Designing a minibinder for Golgi phosphoprotein 3

The target is Golgi phosphoprotein 3 from Fungi incertae sedis, possibly a single domain of it.

Target sequence: MVLRGVILIELSFRNRISTVKEPRKRPFPDRLIEVTDERLTGEVLLDEAMRYIKTDVDSIGNWVDLLSGETWNLTKIGYQLKQVRERIAKGLVDKGVLRTDKLNFVLFDLPTHPLADPKIKEEIIQRAVNCLLGRGPATDRRTIAMVCAAYAANVLENALIGLSHSQREAAFQKVDDLLQEHASYSEKARKIGTTDVMSGVFSVYAKMDSIL

Starting binder: EDFLDFFFQIILEDDGFEQRLKAAGEQLEKPLLEVFAEHEDEGFDDDRLFEAQDDILEAARDLAGGDDEDIAEQLEDLVFDVFAEAIERRRRR

Structure prediction before any mutation:
């Protein structure tokens, strides 16, 4: 679910999708989306998602569900993006970010994709920490999207292990504040470059957190 | 258009995902070994192998916990591959 939200956000950042203009203002996750530019991105997952969105009209929230395979409608089950993690991991292996390995069992092996260089993970951790603790240059929209996606996926704590208890609490408060601000499509969020698609996806992520 | 910016979440999760995959693989291995021991002993036909495959697929989905779609997909691909080889060997006899 979270990765499908990131796919929609990236398509919106690349100006391939946008919300449909409507006379009534709907909440962001209920706004319909359309393909505004059919040019291929060259990324297989993005182009597959764009092909599906071009085929049918639906809201941001419903497309997150459809791309995840979360649907009761049998005519729409074909919109599920399959093997998303595996396809992303193979792309990262090709770029030298990950490497291939396996878990050995008696009858089978399970493929894994460990980091090729632990310094890559350290750099990403520092980027997240700098964003959440207000260190370094002004934070860009991609960093905000990725930190909030990591929060929604319950993996953000892995970036915060080296922080004190108080710094960790401040970081979680900051990511929640960013999620809410960008979900609301505030003037500050718009100046940073948040799209209305990103606000719709963040609204979905915020609902996942509030249920708990 | 950097891939890294797109997949930050996966890089942070990597050790945790591998640990969950290892745990699920360890739990799946025992019922799978039992099926193939029984097959070796009794000589399953294709219909019985397909039935056993369905039983193991159900176990794999249960081990993924219903919420971990990525673990479920990897376990299911594994089960399909293991049984496809067994069915192919049966047909060559």
């Amino acid at each position: 679910m979270v990765l499908r939200g990131v796919i929609l956000i990236e398509l919106s950042f690349r100006n391939r999708i946008s919300t449909v203009k409507e006379p009534r203002k709907r909440p962001f996750p209920d706004r319909l989306i359309e393909v505004t530019d059919e040019r291929l991105t060259g990324e297989v997952l993005l182009d597959e998602a764009m092909r599906y969105i071009k085929t049918d009209v639906d809201s941001i929230g419903n497309w997150v569900d459809l791309l995840s395979g979360e649907t009761w409608n049998l005519t729409k089950i074909g919109y599920q993006l399959k093997q998303v993690r595996e396809r992303i991991a193979k792309g990262l292996v090709d770029k030298g970010v990950l490497r291939t390995d396996k878990l050995n069992f008696v009858l089978f092996d399970l493929p894994t994709h460990p980091l090729a260089d632990p310094k890559i993970k350290e750099e990403i951790i520092q980027r997240a920490v700098n964003c959440l603790l207000g260190r370094g240059p002004a934070t860009d929209r991609r960093t905000i999207a990725m930190v909030c996606a990591a929060y929604a996926a319950n993996v953000l704590e892995n970036a915060l292990i080296g922080l004190s208890h108080s710094q960790r609490e401040a970081a979680f408060q900051k990511v929640d504040d960013l999620l809410q601000e960008h979900a609301s499509y505030s003037e500050k969020a718009r100046k940073i470059g948040t799209t209305d698609v990103m606000s719709g996806v963040f609204s979905v992520y915020a609902k996942m957190d509030s249920i708990l | 258009e950097d891939f890294l910016d797109f997949f930050f979440q996966i890089i942070l999760e990597d050790d945790g995902f591998e640990q969950r995959l290892k745990a699920a693989g360890e739990q799946l291995e025992k019922p799978l070994l039992e099926v193939f021991a029984e097959h070796e002993d009794e000589g399953f036909d294709d219909d019985r192998l397909f039935e056993a495959q369905d039983d193991i697929l159900e176990a794999a989905r249960d081990l993924a916990g219903g919420d971990d779609e990525d673990i479920a997909e990897q376990l299911e691909d594994l089960v399909f591959d293991v049984f496809a080889e067994a069915i192919e060997r049966r047909r060559r006899r």

Every structure here, and every gain, loss or tie, is estimated by computation rather than measured.

1. Problem: The starting binder is the first template, the design to beat. What does Phe3Gln/Phe8Leu/Phe17Tyr do to it? Solution: The modelled interaction gets weaker, so the template stays. In the first helix, Phe8 rests against target Ile124, Ala128, Met146 and Val147, which the smaller Leu8 leaves for Val6, Ala149 and Ala150. In the opening loop, Gln3 replaces packing on target Glu43 and Lys95 with hydrogen bonds, while Tyr17 still meets target Arg85. Leaving that hydrophobic pocket is a plausible cost.

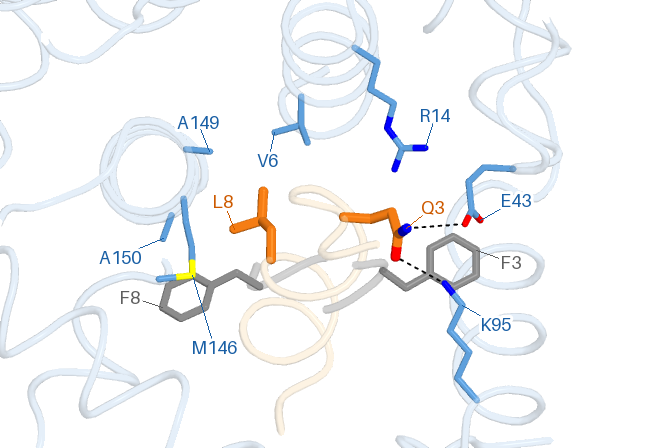
Phe8Leu and Phe3Gln near target Val6, Glu43, Lys95, Met146, Ala149 and Ala150, with old side chains gray, new ones orange and target residues blue. In every panel, a dashed line is a polar contact in that particular model; the text follows the consensus of the predictions, so the two can differ.

2. Problem: How does Phe8Trp/Gly25Ile fare? Solution: It is a far poorer predicted binder and is discarded. The pose shifts, and Trp8 lies against target Leu3 and Ile88, outside the pocket Phe8 fills. Ile25 presses on target Phe105, Phe108 and Leu110, which glycine only grazes. Either added bulk could be displacing the helix.

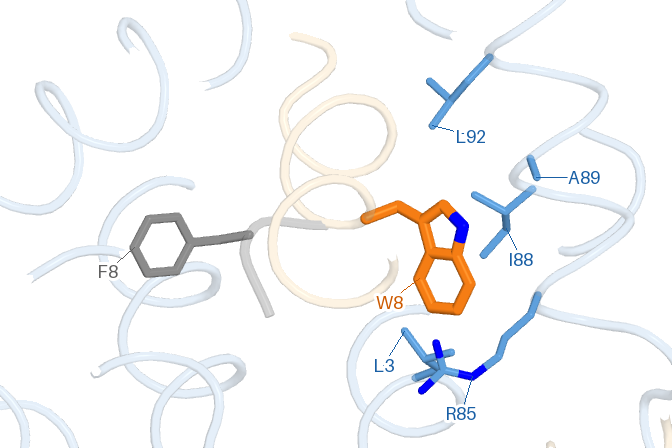
Phe8Trp near target Leu3, Ile88 and Leu92, with the old binder laid onto the new pose.

3. Problem: What follows from Ile11Asn/Glu69Asp? Solution: Predicted binding weakens, and the template stands. The pose moves, and polar Asn11 loses isoleucine's contact with target Lys121 and Ile124. In the third helix, Glu69's salt bridge to target Arg4 gives way to an aspartate near the like-charged target Glu70. Both changes may contribute.

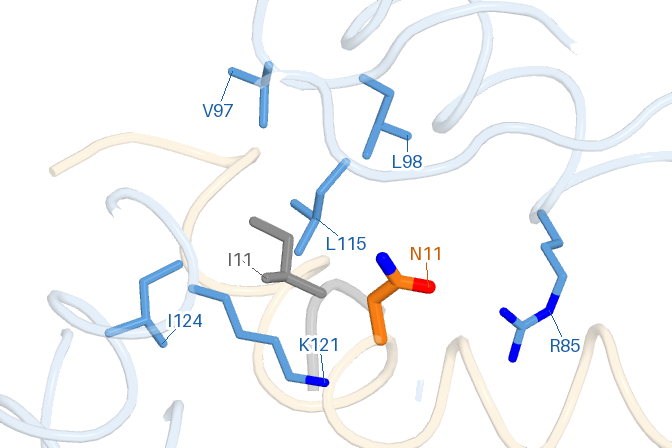
Ile11Asn among target Arg85, Val97, Lys121 and Ile124.

4. Problem: What happens with Phe7Ser/Asp14Gln? Solution: The modelled interaction gets stronger, and this becomes the template. Asp14 hydrogen-bonds to the backbone of target Leu115. The longer, neutral Gln14 instead bonds to target Arg85 and the His113 backbone, and rests on Leu98. Ser7 keeps target Leu92 but releases Ile88. Glutamine's reach may explain the gain, though the two mutations are not separated.

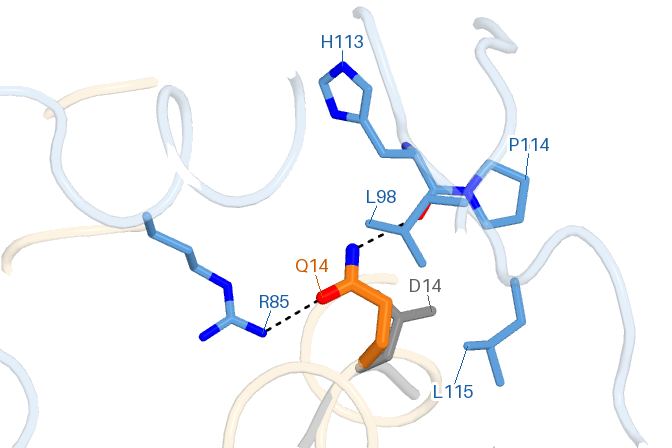
Asp14Gln with target Arg85, Leu98, His113 and Leu115.

5. Problem: How does Phe6Met/Glu13Ile/Glu73Asp compare? Solution: This is a poorer predicted binder, so it is dropped. Met6 keeps target Val6 but loses Leu46 and Ile88. Ile13 retains target Val155 but cannot make glutamate's salt bridge to Arg85. The shorter Asp73 loses the hydrogen bond to the backbone of target Gln83. The lost polar contacts are reasonable suspects.

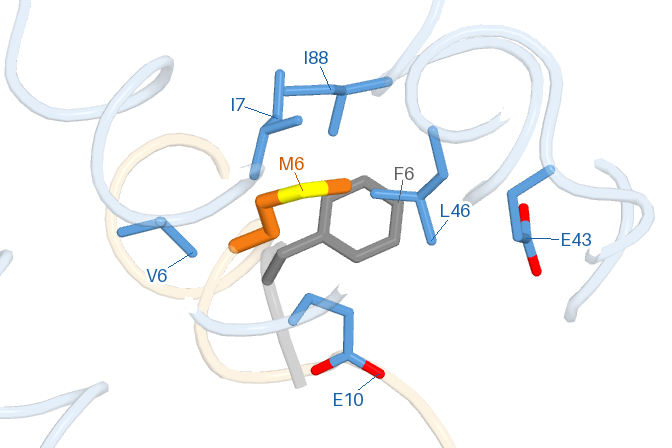
Phe6Met beside target Val6, Leu46 and Ile88.

6. Problem: What is the effect of Phe6Leu/Val82Thr? Solution: Predicted binding is about the same, and the template is kept. Leu6 touches target Val6 and Glu10, giving up Leu46 and Ile88. In the third helix, the more polar Thr82 only brushes target Phe108, where valine sits snugly. Neither original side chain appears essential.

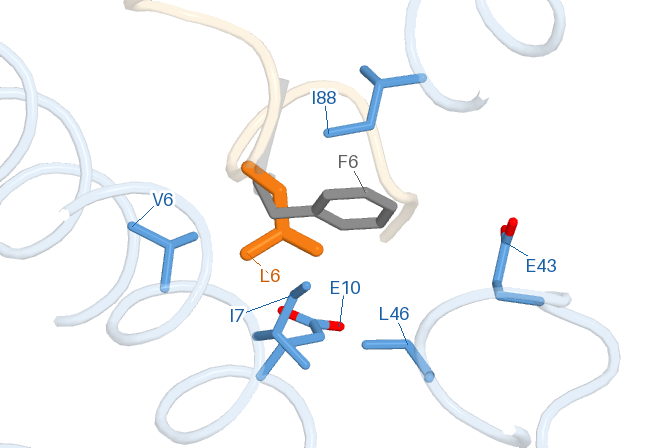
Phe6Leu beside target Val6, Glu10, Leu46 and Ile88.

7. Problem: Where does Phe6Gly/Glu18Asn/Asp77Gln lead? Solution: It gives a better predicted binder and the next template. Gly6 gives up nearly all of phenylalanine's packing, and Gln77 loses the hydrogen bond to target Gln83. Asn18 preserves contact with target Thr112 and the bond to the His113 backbone. Nearby, binder Glu73 adds a bond to target Gln83, and binder Gln74 settles on target Glu86. The mutated residues' own contacts do not explain the gain.

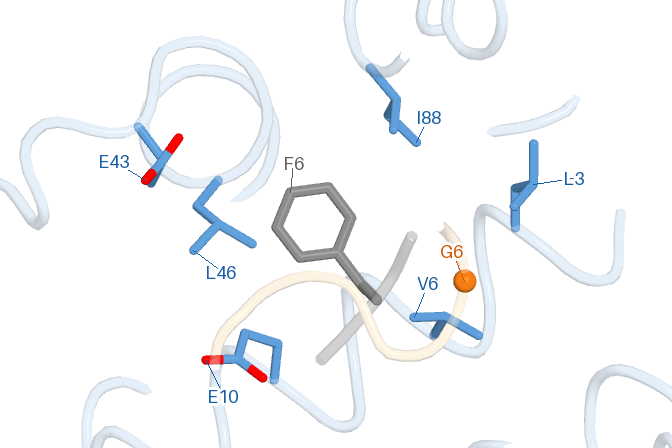
Phe6Gly near target Leu3, Val6, Leu46 and Ile88.

8. Problem: What does Leu4Phe/Phe17Ile/Gln74Leu do? Solution: The modelled interaction gets much weaker, and all three are discarded. Position 4 has no stable contact before or after, and Ile17 still meets target Arg85. Leu74 cannot make glutamine's hydrogen bond to target Glu86, and binder Gln14 also loses its bond to target Arg85. These polar losses may account for the drop.

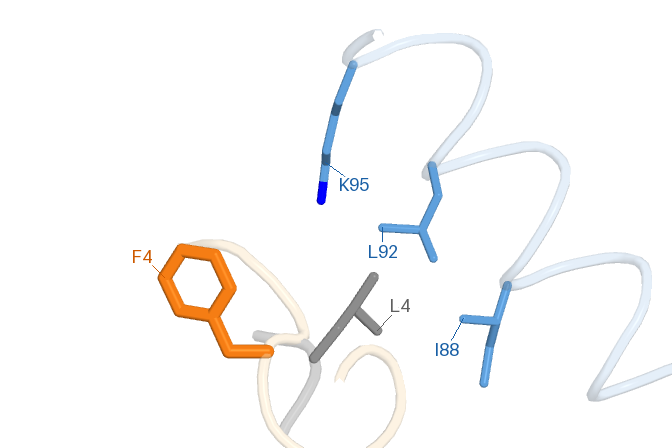
Leu4Phe with target Ile88, Leu92 and Lys95.

9. Problem: How does the template respond to Phe3Asp/Ser7Phe? Solution: The prediction hardly changes, so neither is adopted. Asp3 loses the ring's contact with target Glu10 and Leu46, while the restored Phe7 lies on target Val6 and Ile88 instead of Leu92. Binder Glu1 gains a salt bridge to target Arg14. Gains and losses may cancel.

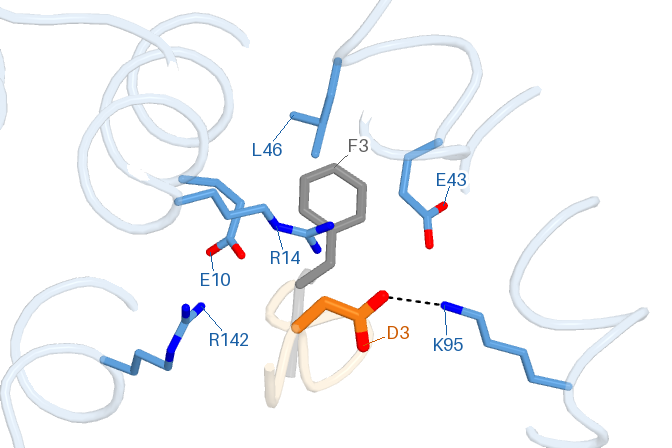
Phe3Asp near target Glu10, Leu46, Lys95 and Arg142.

10. Problem: What comes of Glu26Val/Gln74Asn? Solution: A poorer predicted binder results, leaving the template in place. Val26 touches target Phe105 just as glutamate does. Asn74, one carbon shorter than glutamine, loses the hydrogen bond to target Glu86, and a bond from binder Glu73 to target Gln83 goes too. Together with round 8, this suggests that position 74 needs both length and polarity.

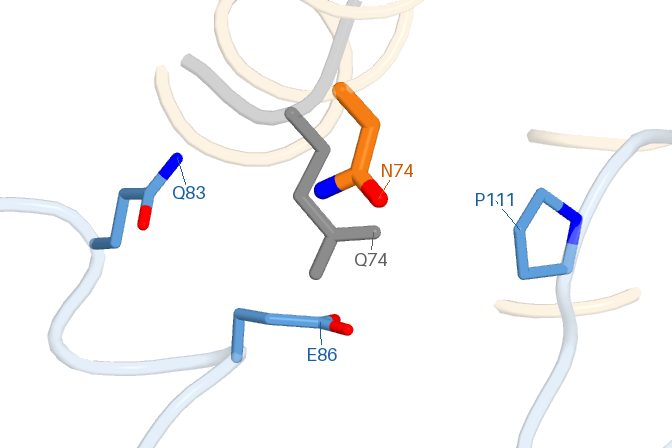
Gln74Asn with target Gln83, Glu86 and Pro111.

11. Problem: How does Phe3Tyr/Leu32Phe/Glu73Met perform? Solution: The modelled interaction weakens, and the variant is set aside. Tyr3 moves from target Glu10 and Leu46 to Lys95, while Phe32 keeps leucine's contact with target Phe108. Met73 still lies against target Gln83 but loses the hydrogen bonds to it, which packing alone may not replace.

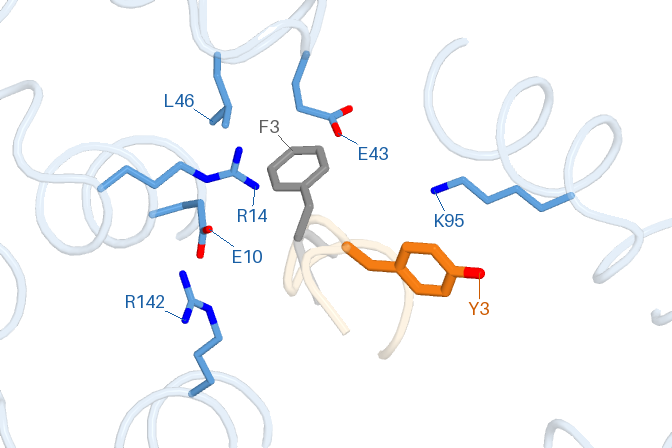
Phe3Tyr near target Glu10, Leu46 and Lys95.

12. Problem: What changes with Asp5Ile/Glu13Ser? Solution: Predicted binding gets stronger, and this design takes over as the template. Asp5 touches only target Met146, whereas Ile5 nestles among Val6, Ile9, Glu10, Phe13, Ala145 and Met146, and its backbone bonds to Glu10. Ser13 trades the salt bridge to target Arg85 for a hydrogen bond. In the loop, binder Asp2 pairs with target Arg127, and binder Phe3 reaches target Lys95 and Ile120. Filling a largely hydrophobic patch is the likeliest benefit.

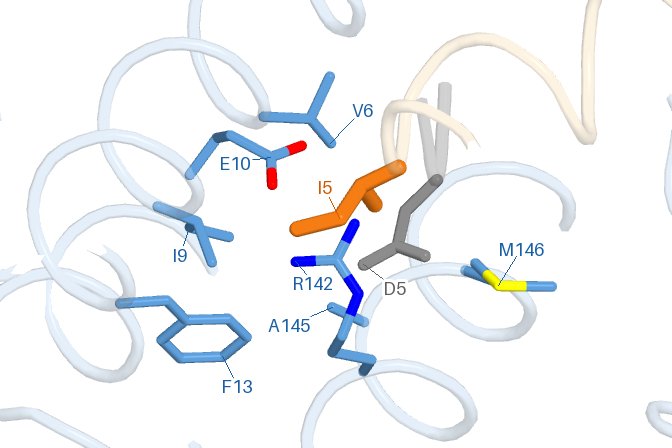
Asp5Ile among target Val6, Ile9, Glu10, Phe13, Ala145 and Met146.

13. Problem: What does Glu29Asn/Leu33Gln bring? Solution: The modelled interaction holds about level, and the template remains. Asn29 loses the bond to the backbone of target Val106 but adds Phe108 alongside Phe105. Gln33 keeps target Val106 and releases Leu107. This end of the first helix seems to tolerate polar replacements.

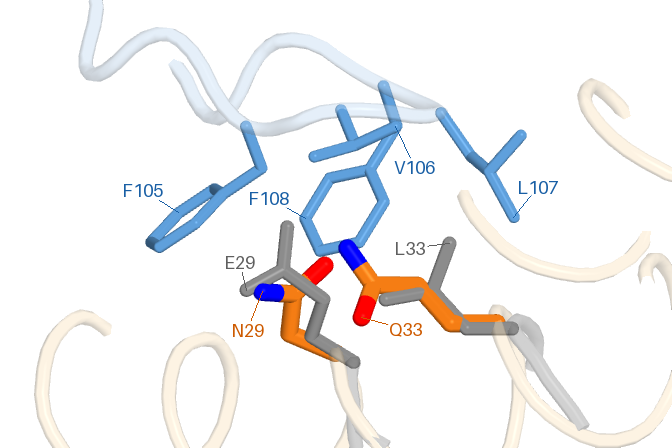
Glu29Asn and Leu33Gln against target Phe105, Val106, Leu107 and Phe108.

14. Problem: How does Phe3His/Asp67Gly turn out? Solution: It is neither a better nor a poorer predicted binder, and is not kept. His3 retains the bond from its backbone to target Arg142 but loses packing on Leu92, Lys95, Val97, Ile120 and Ile124. Loop position 67 has no lasting contact either way. The ring's packing apparently matters less than its extent suggests.

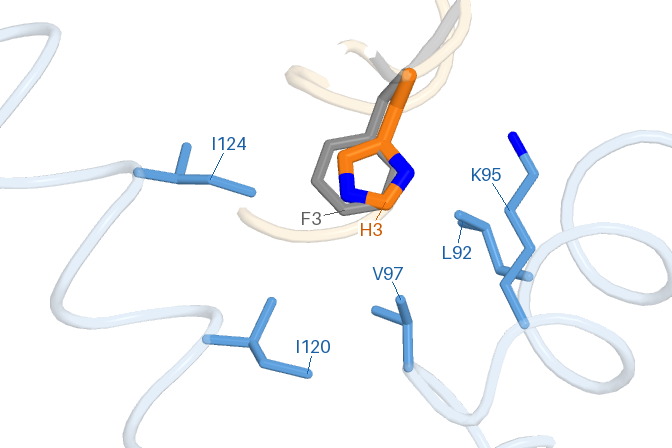
Phe3His near target Leu92, Lys95, Val97, Ile120 and Ile124.

15. Problem: What is the result of Leu21Arg/Glu26Asp? Solution: Predicted binding weakens sharply, so the template stays. Arg21 gives up leucine's hydrophobic contact with target Leu110 for a salt bridge to Glu86 and bonds to the Pro111 and Thr112 backbone. The shorter Asp26 scarcely reaches target Phe105, and binder Asn18 loses its bond to target His113. The new polar contacts probably do not repay the lost packing and the cost of stripping water from arginine.

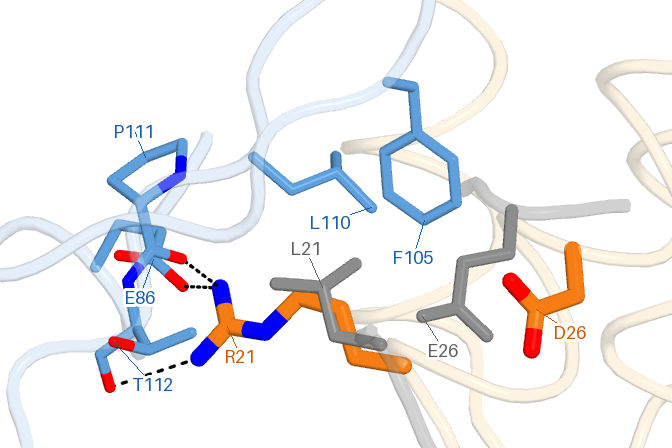
Leu21Arg and Glu26Asp with target Glu86, Phe105, Leu110, Pro111 and Thr112.

16. Problem: What happens with Ser7Phe/Glu29Met? Solution: The modelled interaction gets weaker, and neither is carried forward. Phe7 adds target Ile88 and Lys95 to Leu92. Met29 spreads along target Phe105 through Phe108 but loses the bond to the Val106 backbone. Binder Asp2 loses target Arg127, and binder Phe3 leaves target Ile120 and Ile124. Since Phe7 comes with no net loss in round 9, any crowding would depend on its surroundings.

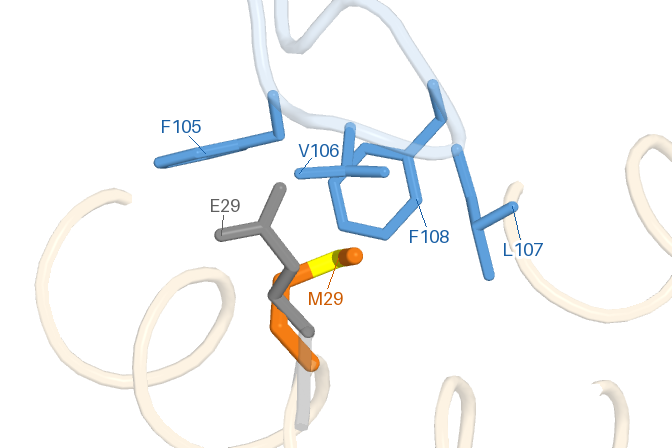
Glu29Met along target Phe105, Val106, Leu107 and Phe108.

17. Problem: How does Phe3His/Ile10Leu/Ile11Leu compare? Solution: Predicted binding stays much the same, as does the template. His3 again sheds most of the ring's packing, though it keeps target Leu92. Leu10 retains target Arg85 and Ile88 and adds Ala89. Leu11 keeps target Leu92 and Val97, adds Leu98 and bonds through its backbone to Lys121. Both sites seem to accept either aliphatic shape.

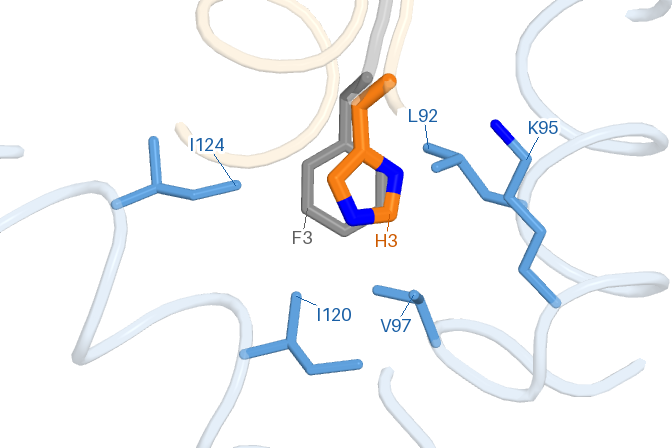
Phe3His with target Leu92, Lys95, Val97, Ile120 and Ile124.

18. Problem: What does Ile5Glu/Glu73Gln do? Solution: It makes a poorer predicted binder and is dropped. Glu5 gains a salt bridge to target Arg142, but loses Ile9 and Phe13 and sits near the like-charged Glu10. Binder Asp2 loses its salt bridges to target Arg127 and Arg142. Gln73 preserves the hydrogen bonds to target Gln83, though not the packing, so the charge at position 5 is the likelier cause.

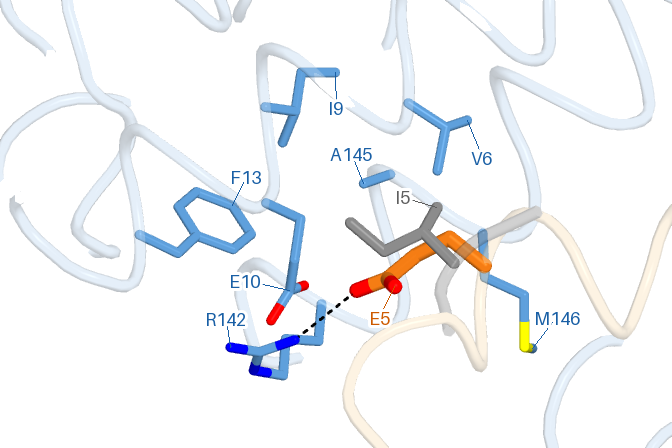
Ile5Glu among target Val6, Ile9, Glu10, Phe13, Arg142 and Met146.

The best design is the template from round 12, carrying Asp5Ile/Phe6Gly/Phe7Ser/Glu13Ser/Asp14Gln/Glu18Asn/Asp77Gln. It is a far better predicted binder than the start, and its interface is modelled with confidence.

Final binder: EDFLIGSFQIILSQDGFNQRLKAAGEQLEKPLLEVFAEHEDEGFDDDRLFEAQDDILEAARDLAGGDDEDIAEQLEQLVFDVFAEAIERRRRR

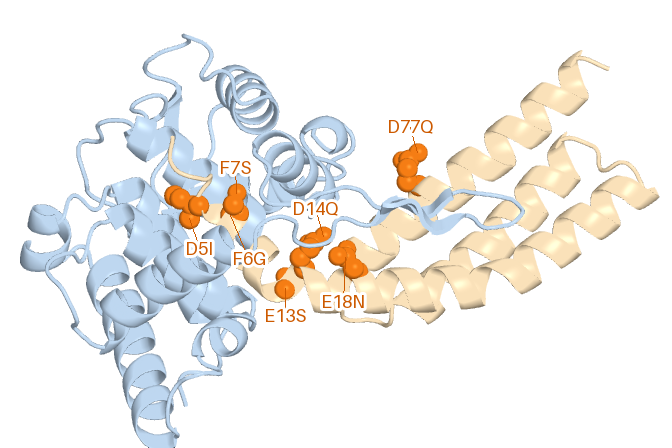
The whole final complex, with the target pale blue, the binder pale orange and side chains that differ from the start as orange spheres.

What does this target want? Every round combines mutations, so preferences at single positions are inferences. The predictions favor hydrophobic anchors along the binder's first helix: isoleucine at 5 by target Ile9, Phe13 and Met146, phenylalanine at 8 by target Ile124 and Val147, isoleucine or leucine at 10 and 11, and leucine at 21 on target Leu110.

Around these, they favor polar side chains of suitable reach: Ser13 and Gln14 for target Arg85, Asn18 for the target His113 backbone, Glu73 for target Gln83 and Gln74 for target Glu86. Small residues suffice at binder positions 6 and 7, while 3, 29 and 33 allow some variety.

The predictions argue against an acid at 5, resizing Phe8, asparagine at 11, arginine at 21, and shortening 73 or 74 or making them nonpolar. Added packing or a new salt bridge is no guarantee of stronger predicted binding when existing contacts are lost.